# Changing a nanobody against an HK97 gp10 family phage protein

The nanobody covered a surface made of an extended strand near the target's N-terminus and an adjacent helix near its C-terminus, a mix of hydrophobic and charged side chains. The target was an HK97 gp10 family phage protein from Bacillota, possibly a single domain of it. Every structure and outcome here reflects how a predictive model saw the interface, and none was measured in a laboratory.

Target sequence: MSRLQIVVQSEIDKIKNQLPDRAIRVSNVLRDSVFHVMAGGGVSAPYEPPGVRTGYYRNSFVPSAESSGNNHISRVSSDCFYGDYLEGGTSKMEPRPHCERIAEDALLQAISIYSEPYI

Starting nanobody: QVQLQESGGGLVQAGGSLRLSCTTSGLTSRIRITSWFRQAPGEEREFVGAITAKRGKTDYADSVKGRFTISRDNAKNTFYLQMNSLKTEDTAVYYCAAYVRISPTEYIYKVYWGQGTQVTVSS

Modelled complex:
């Protein structure tokens, strides 16, 4: 299991050939939102999202999607070992919370994707 | 984990105004985004607008920009859709929805829907 995940779960009553594709698109929106939220250079201020130095942490986020019946899951996850420490902080480091901002940024676009007409 | 109920629908003349309410209950402190959708007879459900819980960022469908406004009253666990300059094309069943963080320890989000309220705009 990845150390840090952001998961968007949707339940839709109608079944269309396009629903798995939309879950994939939403997972990519989650990844794009990682980049939107973690866009500043250098070391960020406490309680602001992490800044970008090398891009290693930001680039470690992997999108994925899965579908089962009416349940569609879009996910972005990172195996970076210090991601939890950035999010929650440590005894020596104030937190750089970013996961809720990433989810918030992505969910607005995700709503639009699932609202597109089905063909 | 969250229940939603719309109210305030009805019949209104074109050019008029109407305010819809969505009352939320259950684990309402976990709501992250609230939104409105609408569905006209024979049509697919269509996005109207959304507002984020923490930062108050809004997004609206192009067809309603400048005419509709979403707002929240956290004390009442209620959010609203103020509809101005109504057109006959706005006739639909309006649904509210909430995107909720369903785990206290993980970043997992699920959408919950209301039952809908009818808005009819007559010419």
């Amino acid at each position: 299991m990845s150390r840090l995940q952001i998961v968007v779960q949707s339940e839709i009553d109608k079944i269309k050939n396009q629903l798995p594709d939309r879950a994939i698109r939403v997972s990519n929106v989650l990844r794009d939102s990682v980049f939107h939220v973690m866009a500043g250079g250098g070391v960020s201020a406490p309680y602001e999202p992490p800044g970008v130095r090398t891009g290693y942490y930001r680039n470690s986020f992997v999108p994925s999607a899965e579908s089962s019946g009416n349940n569609h899951i879009s996910r972005v996850s990172s195996d970076c070992f210090y991601g939890d420490y950035l999010e929650g902080g440590t005894s020596k480091m104030e937190p750089r919370p970013h996961c809720e901002r990433i989810a918030e940024d992505a969910l607005l676009q995700a709503i639009s994707i699932y609202s597109e007409p089905y063909i | 984990q969250v229940q939603l109920q719309e109210s305030g629908g009805g019949l209104v003349q074109a050019g008029g105004s109407l305010r819809l309410s969505c009352t939320t209950s259950g684990l309402t402190s976990r709501i992250r985004i609230t939104s409105w959708f609408r569905q006209a007879p024979g049509e697919e459900r269509e996005f109207v607008g959304a507002i984020t819980a923490k930062r108050g960022k809004t997004d609206y469908a192009d067809s309603v920009k400048g005419r509709f406004t979403i707002s929240r009253d956290n004390a009442k666990n209620t959010f609203y859709l103020q509809m101005n300059s109504l057109k006959t094309e706005d006739t639909a069943v309006y649904y509210c929805a909430a995107y909720v963080r369903i785990s206290p320890t993980e970043y997992i989000y699920k959408v919950y829907w209301g039952q809908g309220t009818q808005v009819t705009v007559s010419s």

Residues are numbered sequentially along each chain, not by an antibody scheme. All changes were in the nanobody, and each design was compared with the parent, the best design up to that point.

1. R32K+I33Y, both in CDR1, made the modelled interface deteriorate sharply. In the parent, R32 formed a salt bridge with target E100, and I33 rested against L107 and L108 of the target helix. The variant could not be placed reliably on the target. Lysine preserves the charge, so crowding by the bulky tyrosine was a plausible cause, but neither change was tested alone.

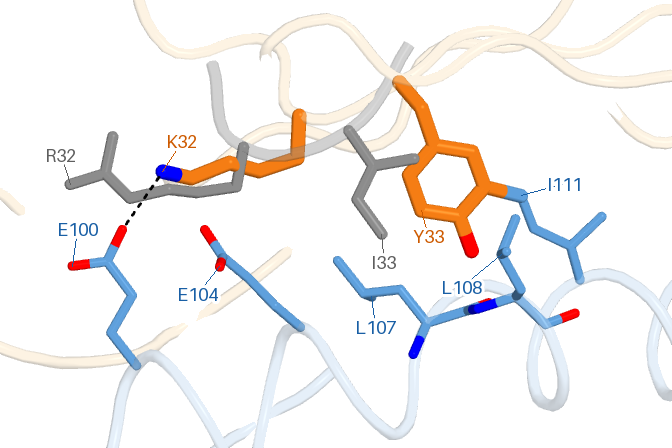
R32K+I33Y near target E100, E104, L107, L108 and I111, with old side chains gray, new ones orange and target residues blue. These views use one predicted model apiece and draw its polar contacts as dashes; some don't hold up in repeat predictions, and the text doesn't count them.

2. R101Y+Y107H, in CDR3, underperformed badly in silico. The nanobody's R101 had paired with target E100. Its Y107 had lain against target L4, I6, E87, C99 and E100, hydrogen bonding to E87 and to the backbone of V7. No dependable pose emerged. Losing the positive charge, putting a smaller polar ring in a partly hydrophobic site, or both could have been responsible.

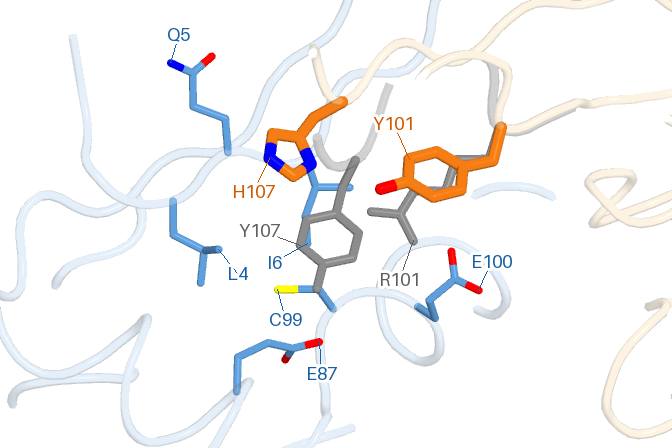
R101Y+Y107H laid onto the earlier design's pose, with target L4, I6, E87, C99 and E100.

3. With Y109R in CDR3, the modelled interface deteriorated. Y109 had paired its backbone with target V7 and Q9, as neighboring strands do in a sheet, while its side chain touched target A103 and L107 and hydrogen bonded to E100. The variant's position on the target was uncertain. Arginine might seem suited to the nearby glutamate, but it probably could not replace a flat ring against nonpolar neighbors.

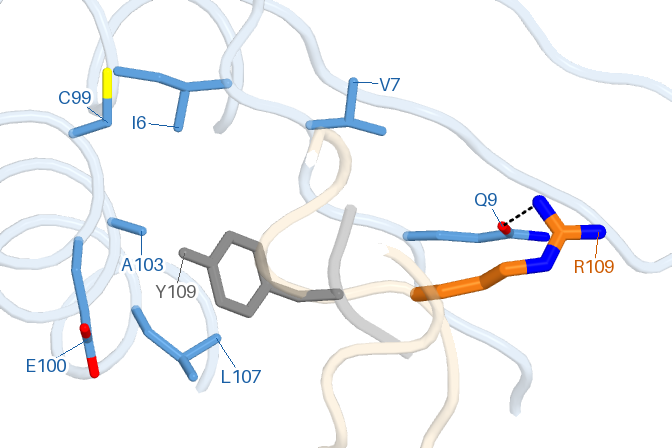
Y109R among target I6, V7, Q9, E100, A103 and L107.

4. V111Q, in CDR3, improved the modelled interface greatly. Valine had only grazed target Q9, S10 and E11. Glutamine paired its backbone with Q9 and also hydrogen bonded to the backbone of E11. Elsewhere, the nanobody's Y99 gained contact with target V8, and R55 engaged target E104 more closely. A longer polar side chain can reach exposed backbone groups, and here it apparently helped extend the pairing along the strand. This design became the parent.

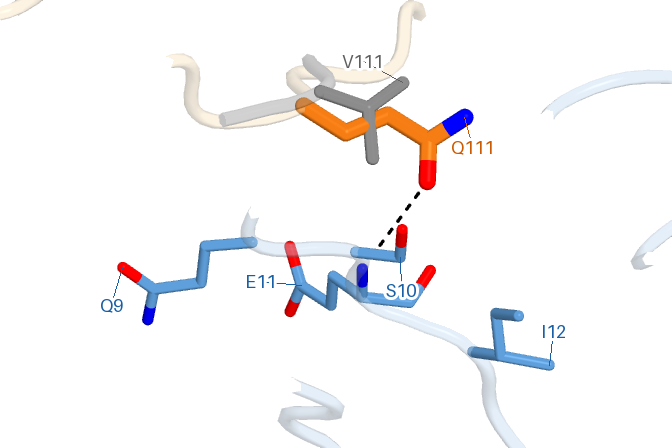
V111Q beside target Q9, S10, E11 and I12.

5. K54N, in CDR2, left the modelled interface about level with the parent's. Asparagine kept the lysine's backbone hydrogen bond to target E104 and added side-chain bonding and packing there. The nanobody's R32 and E44 also gained salt bridges, but T52 lost its hold on E104 and R55 lost its backbone bond to it. The gains and losses seemed to cancel, and the change was not kept.

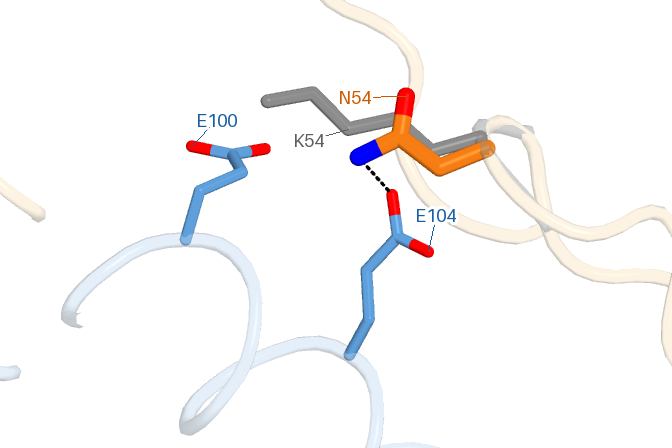
K54N near target E100 and E104.

6. Y107F+Y109F outperformed the parent in silico. Removing the hydroxyls from these CDR3 rings cost the hydrogen bonds to target E87 and E100, respectively, and position 109 lost touch with target L107. The other packing and the backbone pairing survived. In the framework, E44 gained a salt bridge with target K16, and W113 settled against target E11. A partly buried hydroxyl must repay the cost of shedding water, and these may not have done so, though the credit could not be divided. Both changes were carried forward.

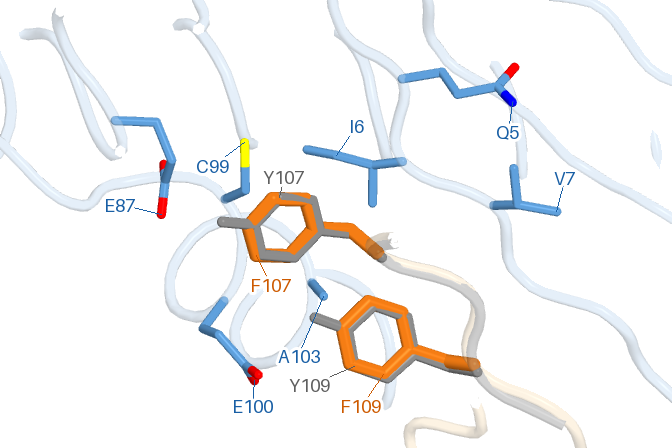
Y107F+Y109F with target I6, V7, E87, C99, E100 and A103.

7. R32L+F107Y performed much like the parent in silico. Leucine gave up the salt bridge with target E100 and leaned on E100, A103 and E104, while the nanobody's K54 took up a salt bridge with E100. The restored tyrosine regained its bond to target E87 but lost packing against L4, I6 and E100. Arginine at position 32 thus looked replaceable in this setting, although one change could have masked the other. The parent stayed.

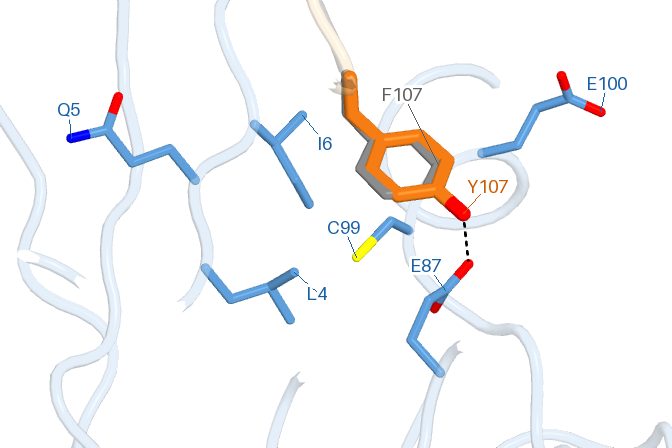
F107Y with target L4, I6, E87, C99 and E100.

8. After R32H+Y99G, the modelled interface deteriorated severely. Y99, in CDR3, had spanned the target's strand and helix, touching V8, S10, L107 and I111 and hydrogen bonding to S10. The variant had no trustworthy pose. Histidine is usually uncharged and a poor substitute in the salt bridge with target E100. Since design 7 had tolerated the loss of R32, however, removing the tyrosine side chain was the likelier cause.

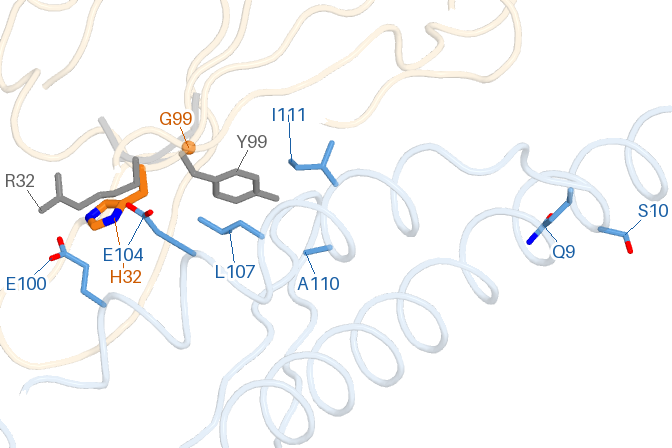
R32H+Y99G near target S10, E100, E104, L107 and I111.

9. Y99F underperformed by a wide margin in silico. The ring still met target V8, L107 and I111, but its contact and hydrogen bond with S10 were gone. The nanobody's Q111 and W113 also lost their bonds to the backbone of target E11. This single change suggested that the hydroxyl held that end of the strand in place. The same substitution that had suited the pair in design 6 was costly here.

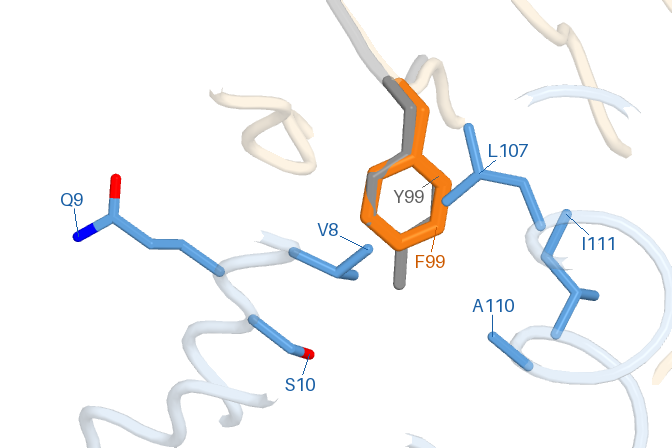
Y99F among target V8, S10, L107 and I111.

10. D59R+R101A caused a steep deterioration of the modelled interface. D59, in CDR2, had only skimmed target L108, whereas the nanobody's R101 had formed a salt bridge with target E100. The variant could not be positioned with any certainty. As in design 2, removing that arginine coincided with a large loss, but a long charged side chain beside the target's leucine might also have done harm.

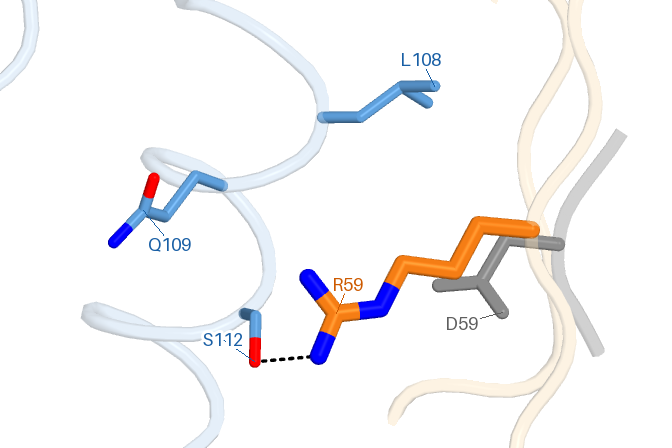
D59R near target L108, Q109 and S112.

11. R55N+Q111L fell far below the parent in silico. R55, in CDR2, had formed a salt bridge and a backbone hydrogen bond with target E104, despite lying near the like-charged target R101. Asparagine made no lasting contact, and T52 lost its bond to E104 too. The nanobody's L111 retained backbone pairing with target Q9 and packing on S10, but its nonpolar side chain could not bond to E11. Polar anchors on both helix and strand were lost, and either loss could have dominated.

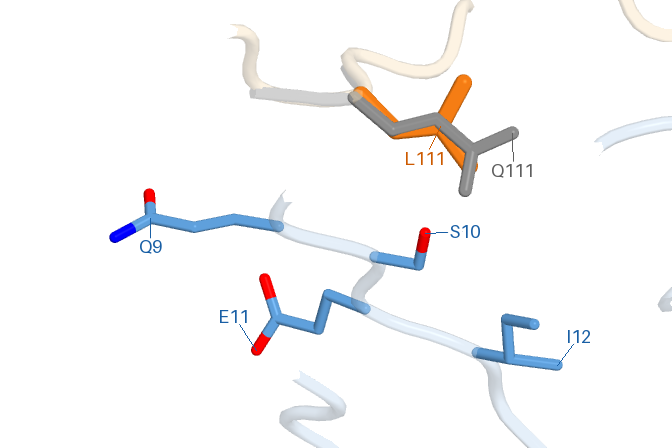
Q111L beside target Q9, S10, E11 and I12.

12. I33L+F107A underperformed in silico. Leucine touched the same target residues as isoleucine had: L107, L108 and I111. Alanine kept the backbone bond to target V7 and contact with I6 and C99, but no longer reached L4, E87 or E100. The nanobody's F109 also lost contact with I6. The missing ring was the more evident explanation, although it was not isolated.

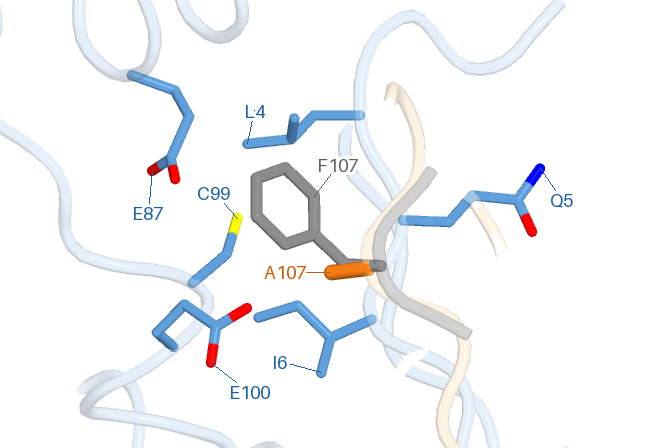
F107A with target L4, I6, E87, C99 and E100.

13. With I33V+K54P, the modelled interface improved. The smaller valine stayed against target L107 and I111 but left L108. Proline, lacking a backbone NH, lost the hydrogen bond to target E104 and hardly touched it. Elsewhere, the nanobody's K57 gained a salt bridge with target D105, and F109 regained target L107. The contacts at the changed positions did not explain the gain; proline may have stiffened CDR2, or valine may have let the helix sit better. This design became the parent.

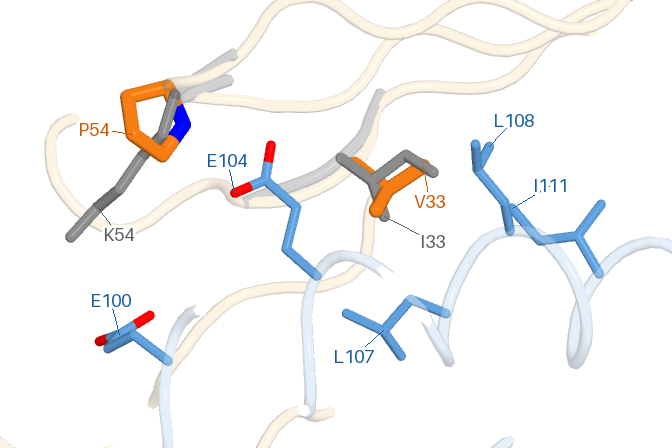
I33V+K54P near target E100, E104, L107, L108 and I111.

14. Y99S+F107W led to a large deterioration of the modelled interface. Serine touched only target L107, abandoning V8, S10 and I111. Tryptophan kept most of the phenylalanine's contacts, apart from target L4, while the nanobody's K57 and R101 lost their salt bridges. Serine's hydroxyl was presumably on too short a side chain to reach S10. With position 99 already known to be sensitive, the result said little about tryptophan.

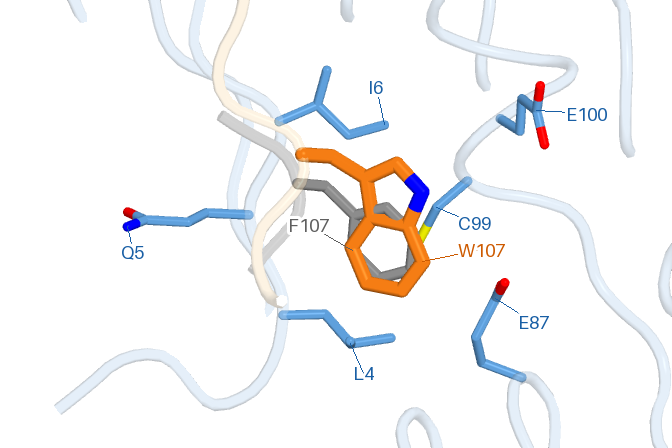
F107W with target L4, I6, E87, C99 and E100.

15. K57L, in CDR2, made no appreciable difference to the modelled interface. Leucine kept the lysine's contact with target L108 but could not form its salt bridge with D105. That ion pair apparently contributed little, as is common when charges remain exposed to water. Lysine was retained.

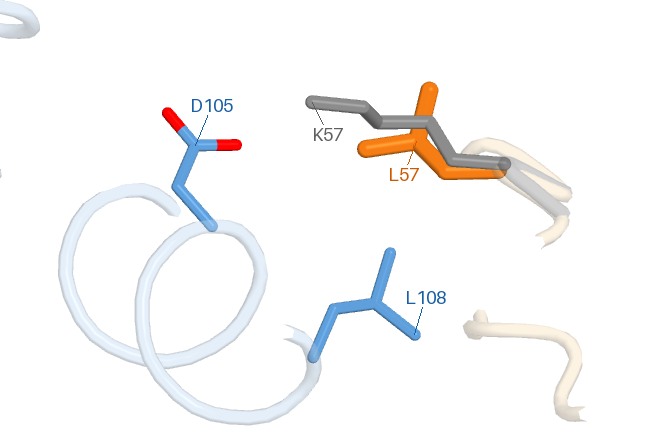
K57L beside target D105 and L108.

16. I108L, in CDR3, underperformed the parent in silico. Isoleucine had rested against target V7 and Q9, while leucine reached only V7, and the nanobody's W113 lost its packing on target E11. The two side chains are equal in size, but isoleucine branches closer to the backbone and favors an extended conformation, which may have suited this paired strand.

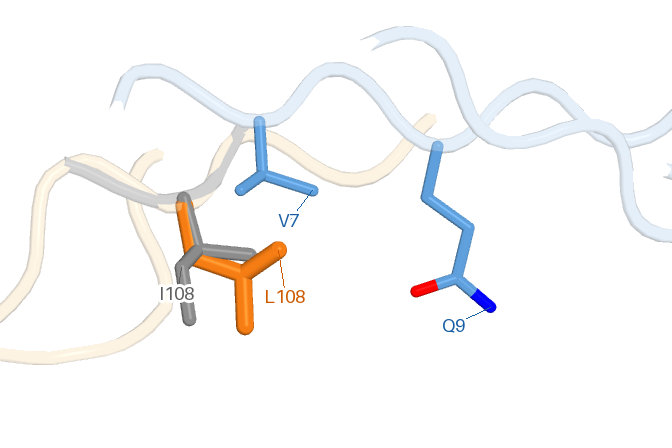
I108L beside target V7 and Q9.

17. K57R roughly matched the parent in silico. Arginine kept the salt bridge with target D105 but lost the contact with L108, the reverse of design 15. Neither interaction seemed decisive alone, and the parent was unchanged.

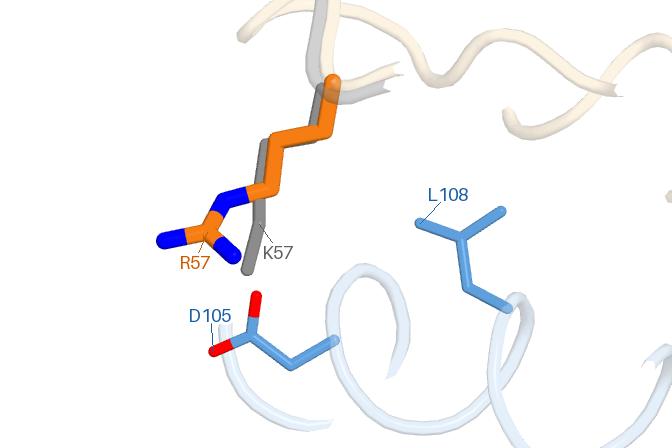
K57R beside target D105 and L108.

18. With G56A in CDR2, the modelled interface held steady. Both glycine and alanine merely brushed target E104, so the added methyl group apparently neither filled a gap nor caused a clash. The change was not kept.

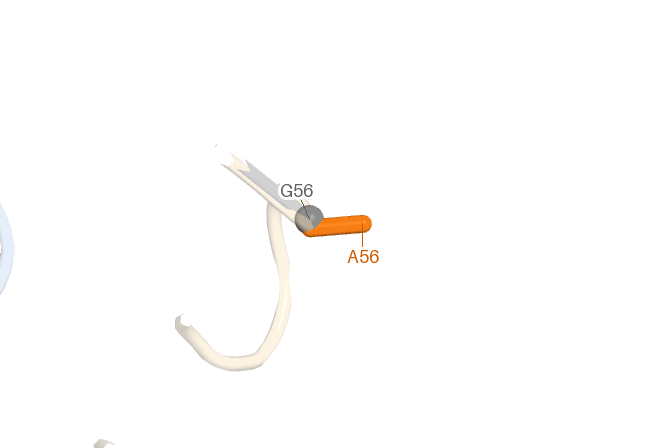
G56A, with no target residue close enough to be drawn.

The best design overall was design 13, carrying I33V+K54P+Y107F+Y109F+V111Q. It far outperformed the starting nanobody in silico, and its interface was predicted with confidence.

Final nanobody: QVQLQESGGGLVQAGGSLRLSCTTSGLTSRIRVTSWFRQAPGEEREFVGAITAPRGKTDYADSVKGRFTISRDNAKNTFYLQMNSLKTEDTAVYYCAAYVRISPTEFIFKQYWGQGTQVTVSS

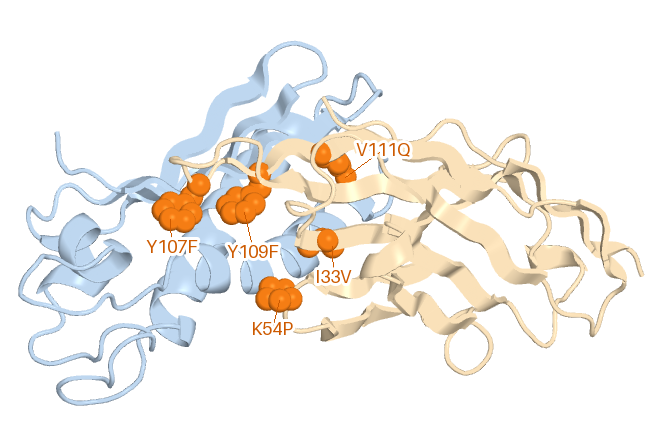
The whole final complex, with the target pale blue, the nanobody pale orange and side chains that differ from the start as orange spheres.

Against this target, the predictions favored a CDR3 paired backbone to backbone with the strand at V7 and Q9. On the nanobody, that meant aromatic rings at 107 and 109, with phenylalanine at both in the best design, isoleucine at 108, and glutamine at 111 to reach the backbone of target E11. Position 99 called for tyrosine, with its ring against target V8, L107 and I111 and its hydroxyl on S10.

Along the helix, the predictions favored a compact hydrophobic residue at nanobody position 33, with framework F37 and F47 covering target I111. They also supported keeping the nanobody's R55 and R101 opposite target E104 and E100, though these arginines were only ever changed alongside other residues. Positions 54, 56 and 57 accepted the alternatives tried. The clearest things to avoid were removing the Y99 hydroxyl, putting arginine at 109 and swapping I108 for leucine. Paired changes also cautioned against a bulky ring at 33 and a small or polar side chain at 107.